Interviewer: The starting design is an antibody Fv against RelE, an addiction module toxin from Lactobacillaceae.

Target: MYAVKYEPQFKKDYKKFKKDHPELIKDFKNTVNQLVNKGKVGDGYDLHPLDKRGGNCSGHFDYHLSDGKVDVVVIYKPHKTNPIIRLVRIGNHGDLFEGKETY

Starting design: VH: EVQLVESGGGLVQPGGSLRLSCAASGFTFSNFVMNWVRQAPGKGLEWVSYISRLSSLIYYADSVKGRFTISRDNAKNSLYLQMNSLRAEDTAVYYCARLVRRRHGPRRGLVFDYWGQGTLVTVSS VL: DIVMTQSPLSLPVTPGEPASISCRSSQSLLNSNGNNLLDWYLQKPGQSPQLLIYLVSYRASGVPDRFSGSGSGTDFTLKISRVEAEDVGVYYCMQSLELFTFGQGTRLEIK

Backbone model:
Amino acid sequence: MYAVKYEPQFKKDYKKFKKDHPELIKDFKNTVNQLVNKGKVGDGYDLHPLDKRGGNCSGHFDYHLSDGKVDVVVIYKPHKTNPIIRLVRIGNHGDLFEGKETY
Amino acid sequence: EVQLVESGGGLVQPGGSLRLSCAASGFTFSNFVMNWVRQAPGKGLEWVSYISRLSSLIYYADSVKGRFTISRDNAKNSLYLQMNSLRAEDTAVYYCARLVRRRHGPRRGLVFDYWGQGTLVTVSS
Amino acid sequence: DIVMTQSPLSLPVTPGEPASISCRSSQSLLNSNGNNLLDWYLQKPGQSPQLLIYLVSYRASGVPDRFSGSGSGTDFTLKISRVEAEDVGVYYCMQSLELFTFGQGTRLEIK
């Protein structure tokens, strides 16, 4: 079992996410259950480490809550040694990366 | 081993209805976006419909909106296409297809990585 | 709506010779991240389609290096450096920027 913690910016992002994509709230909660139970989301969410990107992305991961026309991403950071996961960001891919995506 | 198997095709009169099924195995079905793609005899591929992992997002091609309904049952690892008010131009082989992101270094795209064998729907008097 | 136009629609080729297939989109396929969302599929006779090339130029697993893709924006090309008998089939380009649209297909045949 993992403890999930929410960063202050995630809480702001989540308010916008609920307004813009209320249809994906159930999908998000399902991925949180996977994080709590297994420490990661399953295959099919395109889980990807961000530490190969330029800059200070070490230890961060992203996964895609939706694909195609609507592209909502969740960014999280697992604790190095404890069963703790910090949710860092949620939102449209372009908004989170300001269109400067190197992935 | 990933497998997708379509069924439910057949001969139907114009204005009729038909329900297609796609049975999935070899992967966690509920984690994947699924699609229907069709191909009229001797013709090219046409995307038909998209359904997200928990059915929260559903899209249709303009040619089928209001007549076709995509659905899924994640407990049964099954994808469905309910086709109503069928027309001759709906005659095609119908494929179910799995959508994934494919990566190369930092680049990502959306592709159909697995397709079923298809099931033939013929709409004729 | 994004329209995908392939040429030629029929491509008879002598084995061992090169082949080239063009795909043109009605609008740029470059997304906000700088990626061109253009892929190629091959449908061999009697088979379902299979992914051949993704993101313009990257070969799917098991695809021989005689297949190459290039292009950007609205103009894309698939090349086969030396056609073999197993390459027979219909080649489709597909855009994934706005849902999905396939080209009409190019039927590659051995003459």

How does it sit?

Designer: Every structure and outcome here is a computational prediction, with no assay behind it. H: and L: mark the antibody's heavy and light chains, each numbered sequentially, and unprefixed residues are the target's.

CDR-H2 lies against the helix running through Glu23 and Asn30, while CDR-H1 meets Asp43, Gly44 and Tyr45. Arginines in CDR-H3 reach acidic residues, including Asp46 and Asp67. The light chain just touches Glu101.

Interviewer: The first step pairs H:Asn31His with H:Leu54Ile. How does predicted affinity change?

Designer: It falls, so the start remains the running best. H:Asn31 in CDR-H1 hydrogen-bonds to the Asp43 backbone and rests on Tyr45, while H:Leu54 in CDR-H2 lies across Lys26, Asp27 and Asn30. A larger ring or an earlier branch might fit poorly, but the variant cannot be placed reliably, and neither substitution can be singled out.

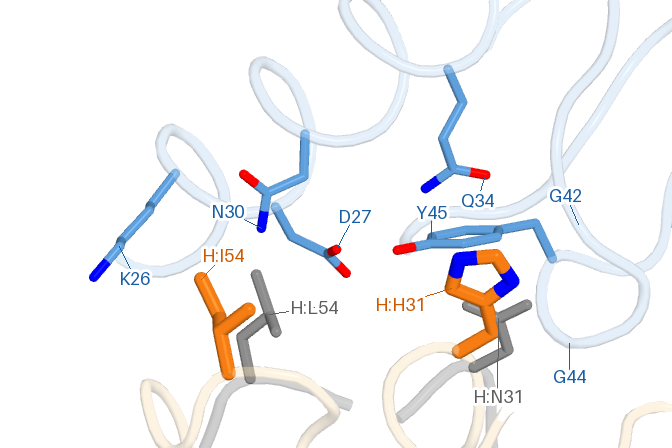
H:Asn31His and H:Leu54Ile near target Lys26, Asp27, Asn30 and Tyr45, with old side chains gray, new ones orange and target residues blue. These views use one predicted model apiece and draw its polar contacts as dashes; only those that persist from model to model count as bonds in the text.

Interviewer: Up, down or flat: what does H:Asn31Asp do to predicted binding?

Designer: Flat, and it is not kept. Aspartate cannot donate a hydrogen bond as the amide does. It gives up the Asp43 backbone bond but finds Gln34, touches Gly42 and stays on Tyr45, apparently an even trade.

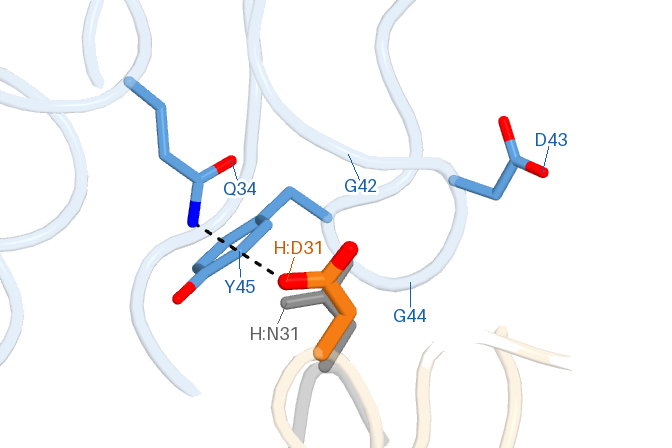
H:Asn31Asp with target Gln34, Gly42, Asp43 and Tyr45.

Interviewer: Do H:Phe32Tyr and H:Val33Ala together weaken binding?

Designer: Yes, the prediction says they do, so both are dropped. H:Phe32 sits against Asp43 and Gly44, and H:Val33 only grazes Asp67. The added hydroxyl might crowd the target, or alanine might support the loop less well. Without a dependable model of the complex, both are guesses.

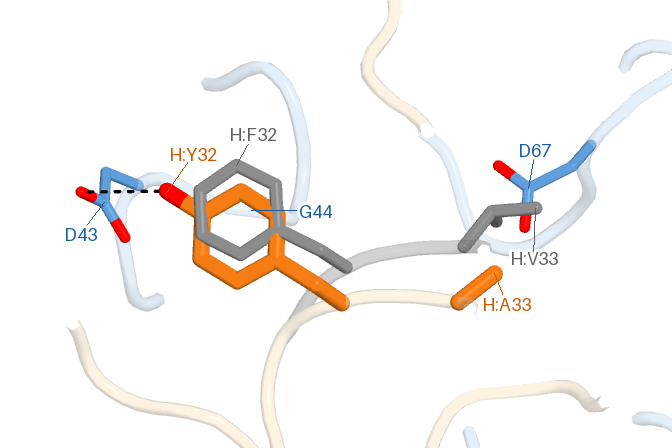
H:Phe32Tyr and H:Val33Ala with target Asp43, Gly44 and Asp67.

Interviewer: Would H:Arg108Ser with L:Asn33Gln hurt the binder's grip?

Designer: No, it is predicted to improve greatly, and this becomes the running best. H:Arg108 in CDR-H3 gives up salt bridges to Asp46 and Asp62, a hydrogen bond to His64 and contact with Tyr103. Serine makes no lasting contact here. In CDR-L1, the longer amide trades Glu101 for packing and a hydrogen bond with His93. That contact may help, or the arginine-rich loop may be less crowded. The credit belongs to the pair.

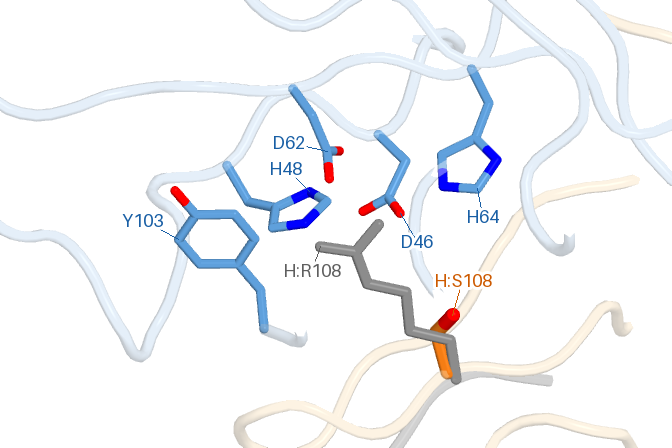
H:Arg108Ser with target Asp46, Asp62, His64 and Tyr103.

Interviewer: What happens to predicted affinity with H:Leu54Ala and H:Ser56His?

Designer: It falls sharply, and no trustworthy pose emerges. In the running best, H:Leu54 covers Lys26, Asp27 and Asn30, while H:Ser56 touches Glu23 and hydrogen-bonds to Asp27. Alanine offers less surface, and histidine needs more room beside the helix. Either could be responsible, and neither stays.

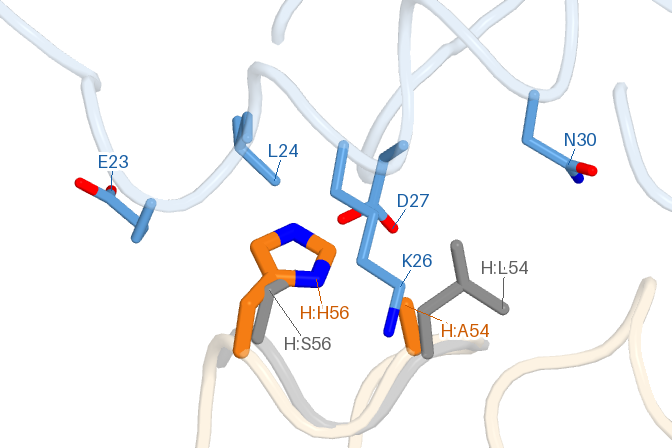
H:Leu54Ala and H:Ser56His, laid onto the earlier design's pose, with target Glu23, Lys26, Asp27 and Asn30.

Interviewer: And H:Ser56Asn alone: up, down or flat?

Designer: Far down in the prediction, so serine stays. Asparagine still bonds to Asp27 and adds a bond to the Glu23 backbone. CDR-H3 even gains contacts with His64, Gly68 and Tyr103. However, H:Leu54 loses Asn30, and H:Arg101 loses its Asp46 salt bridge. The larger side chain may nudge the binder out of place, though the contacts don't explain so large a drop.

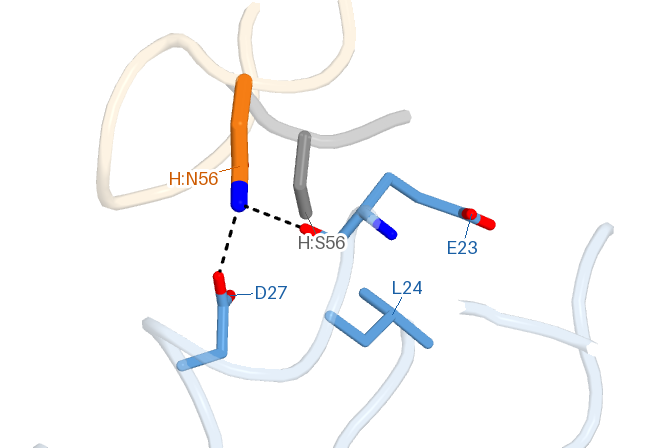
H:Ser56Asn with target Glu23, Leu24 and Asp27.

Interviewer: Does H:Arg53Lys weaken binding?

Designer: No, it strengthens predicted binding and gives a new running best. This CDR-H2 arginine bonds to the Gly44 and Leu65 backbones, lies on Tyr45 and pairs with Asp67. Lysine keeps Gly44 and Tyr45 but loses the rest in this model, and H:Arg101 loses its Asp46 salt bridge. The contacts don't account for the gain. Perhaps a slimmer positive tip fits more easily.

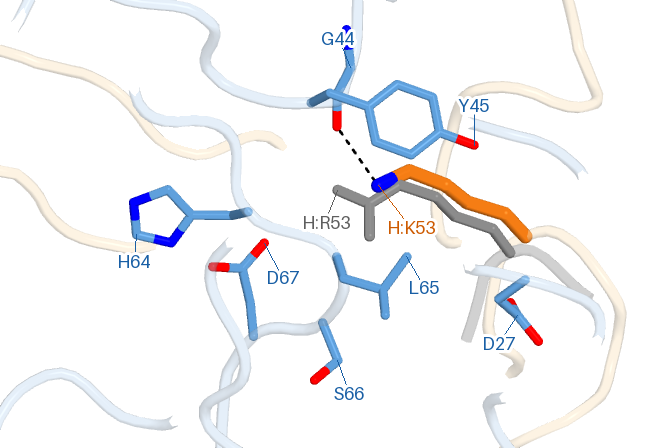
H:Arg53Lys with target Gly44, Tyr45, Leu65 and Asp67.

Interviewer: Would H:Arg101Trp loosen the grip?

Designer: Yes, it is expected to weaken binding severely, and the running best stands. H:Arg101 in CDR-H3 lies against Asp46 and His64, hydrogen-bonds to His64 and forms a salt bridge with Asp67. Tryptophan removes the charge, which may leave Asp67 short of polar partners in this design. There is no reliable pose to check that against.

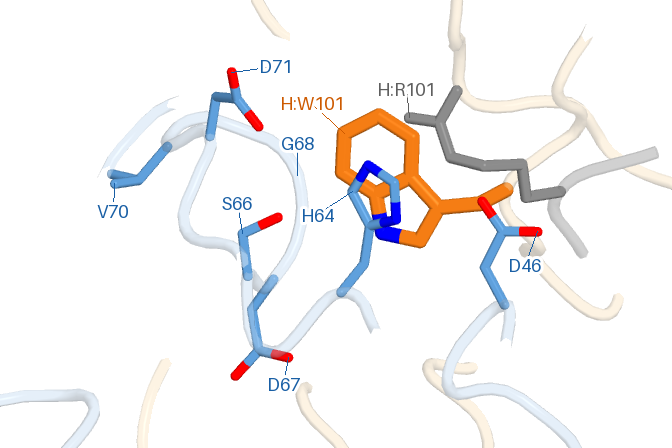
H:Arg101Trp with target Asp46, His64 and Asp67.

Interviewer: Describe the change in predicted affinity from H:Lys53Val.

Designer: It drops steeply, with no convincing placement on the target, so lysine stays. Valine is short and has no side-chain donor for the Gly44 backbone. Arginine and lysine both make that bond while lying on Tyr45, which suggests the site needs reach and a positive tip.

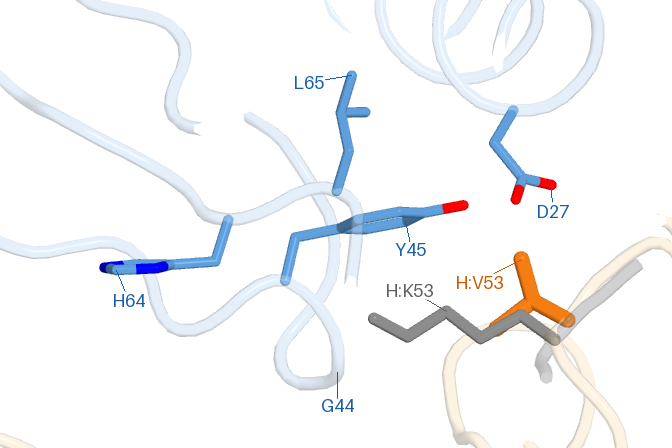
H:Lys53Val with target Gly44, Tyr45 and Leu65.

Interviewer: Which way does predicted binding go with H:Leu54Gly?

Designer: Down, a long way, and leucine is retained. It covers Lys26, Asp27 and Asn30, and its backbone hydrogen-bonds to Lys26. Glycine removes that cover and makes the loop more flexible, plausibly why no settled pose appears. This time the loss traces to position 54 alone.

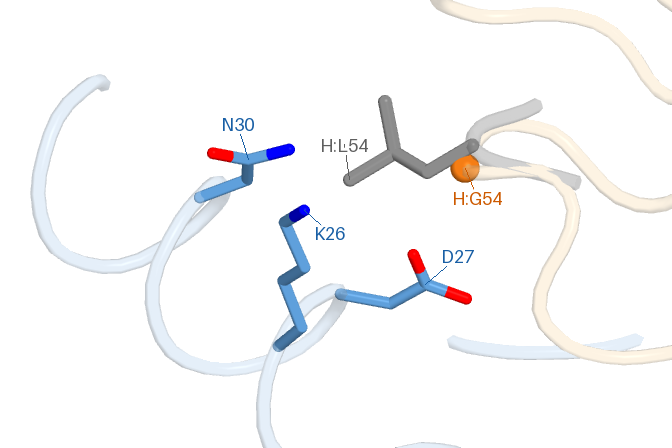
H:Leu54Gly with target Lys26, Asp27 and Asn30.

Interviewer: Does combining H:Arg101Glu and L:Gln33Phe weaken binding?

Designer: Yes, heavily in the prediction, and both are discarded. Glutamate puts negative charge where arginine meets Asp46 and Asp67, so repulsion is likely. Phenylalanine replaces the polar amide against His93 with a bulky ring. The complex is too uncertain to show new contacts, and the two effects cannot be separated.

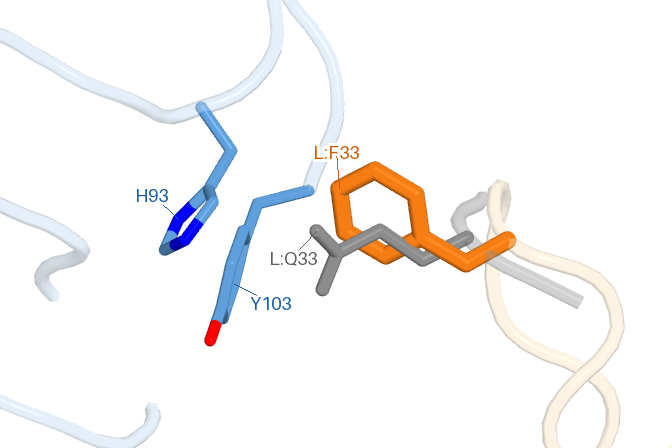
L:Gln33Phe, laid onto the earlier design's pose, with target His93 and Tyr103.

Interviewer: Would H:Leu57Ile with H:Leu110Ile hurt the grip?

Designer: Yes, modelled binding is much weaker, so both leucines stay. Position 57 in CDR-H2 still meets Glu23, Leu24 and Val70, and position 110 in CDR-H3 still meets Asp67. Unchanged partners don't explain the loss. Isoleucine branches closer to the backbone, which might strain either loop.

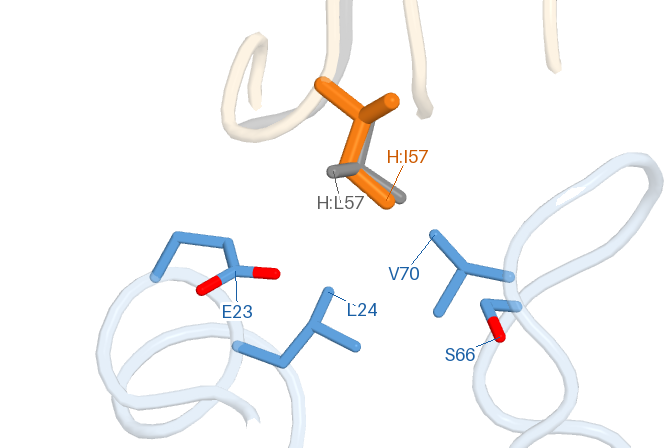
H:Leu57Ile with target Glu23, Leu24 and Val70.

Interviewer: How does predicted affinity respond to H:Tyr59Ile and L:Gln33Asn?

Designer: It falls a great deal, leaving the running best unchanged. H:Tyr59 in CDR-H2 rests against Lys69, while isoleucine holds no steady contact. The restored light-chain asparagine bonds to His93 and Glu101, but the binder shifts, and H:Leu57 comes away from Glu23, Leu24 and Val70. Losing that packing may outweigh the new bonds. Either substitution could drive the shift.

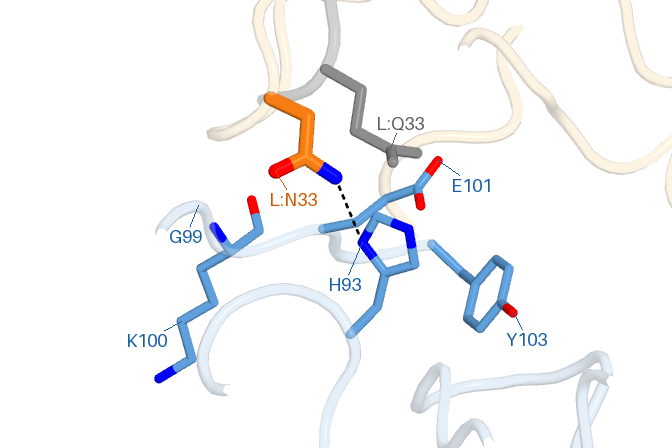
L:Gln33Asn with target His93, Glu101 and Tyr103.

Interviewer: Up, down or flat for H:Val33Thr with H:Arg101Trp?

Designer: Up, by the prediction, and the pair enters the running best. Valine has no steady contact, whereas similarly shaped threonine hydrogen-bonds to Asp67. Tryptophan gives up arginine's salt bridge and His64 bond, but covers Asp46, His64 and Asp67 and bonds to Asp67 too. H:Lys53 gains packing against Gly44, while H:Asn31 loses its Asp43 bond and H:Leu57 leaves Glu23.

Tryptophan alone fares badly in this same background, so threonine changes its fortunes, perhaps by helping satisfy Asp67 once arginine's charge is gone.

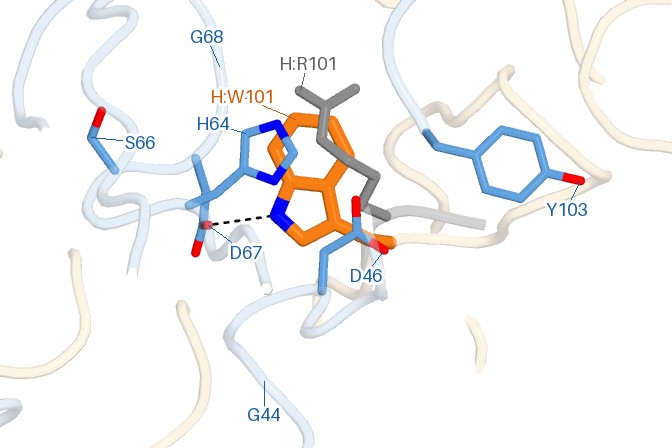
H:Arg101Trp with target Asp46, His64 and Asp67.

Interviewer: Do H:Trp101Arg and H:Pro106Gly weaken binding?

Designer: Yes, predicted binding declines, and neither is kept. Arginine forms salt bridges with Asp46, Asp67 and Asp71, and H:Arg103 gains packing against Asp46. But H:Thr33 loses its Asp67 bond, and H:Lys53 its Gly44 packing. Glycine also gives up proline's contact with Tyr103 and may loosen CDR-H3, so the decline cannot be pinned on arginine.

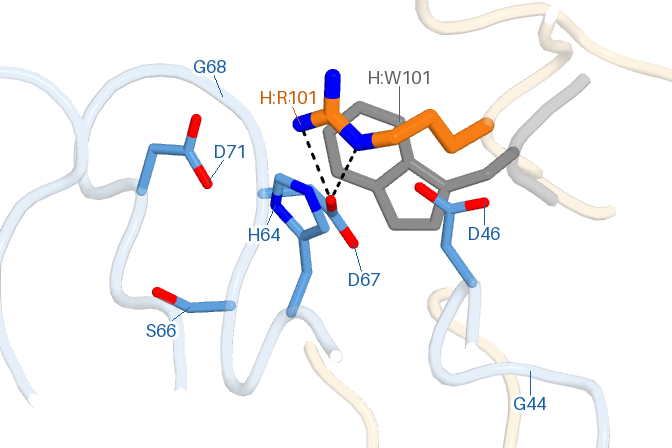
H:Trp101Arg with target Asp46, His64, Asp67 and Asp71.

Interviewer: Which design is best overall?

Designer: The one carrying H:Val33Thr, H:Arg53Lys, H:Arg101Trp, H:Arg108Ser and L:Asn33Gln. Its predicted binding is far better than the start's, and its interface is modelled with confidence. In that model, H:Lys53 does pair with Asp67, and H:Ser108 hydrogen-bonds to Asp46.

Final design: VH: EVQLVESGGGLVQPGGSLRLSCAASGFTFSNFTMNWVRQAPGKGLEWVSYISKLSSLIYYADSVKGRFTISRDNAKNSLYLQMNSLRAEDTAVYYCARLVWRRHGPRSGLVFDYWGQGTLVTVSS VL: DIVMTQSPLSLPVTPGEPASISCRSSQSLLNSQGNNLLDWYLQKPGQSPQLLIYLVSYRASGVPDRFSGSGSGTDFTLKISRVEAEDVGVYYCMQSLELFTFGQGTRLEIK

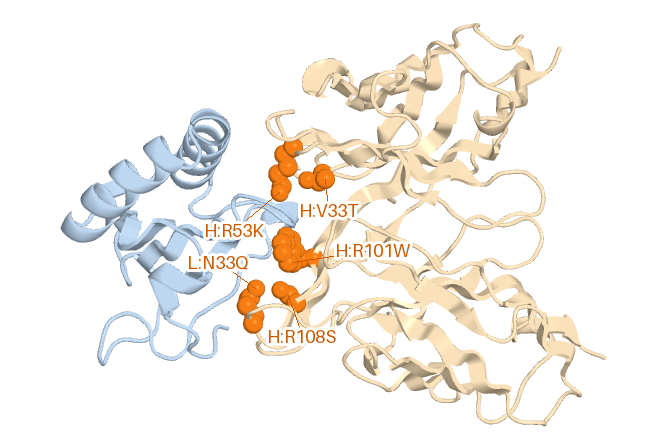
The whole final complex, with the target pale blue, the binder pale orange and side chains that differ from the start as orange spheres.

Interviewer: What does this target want from a binder?

Designer: The predictions favor a close fit between CDR-H2 and the helix: H:Leu54 across Lys26, Asp27 and Asn30, small polar H:Ser56 at Asp27, and H:Leu57 against Leu24 and Val70. Gly44 and Tyr45 suit a long, positive side chain at H:53, preferably lysine, with H:Phe32 packed nearby. H:31 accepts asparagine or aspartate.

Around Asp67, they favor hydrogen-bond donors, with H:Thr33 and H:Trp101 together and H:Tyr50 reaching the backbone. H:Arg103 supplies a countercharge for Asp46, and H:Pro106 meets Tyr103. Small H:Ser108 and L:Gln33, which reaches His93, are favored as a pair.

They argue against a short hydrophobic residue at H:53, stripping the side chain from H:54, enlarging H:56, and tryptophan at H:101 without its threonine partner. Negative charge at H:101 and isoleucine in place of the leucines or H:Tyr59 are suspect, though they appear only in combinations. Even on this acidic surface, more salt bridges do not reliably mean better predicted binding.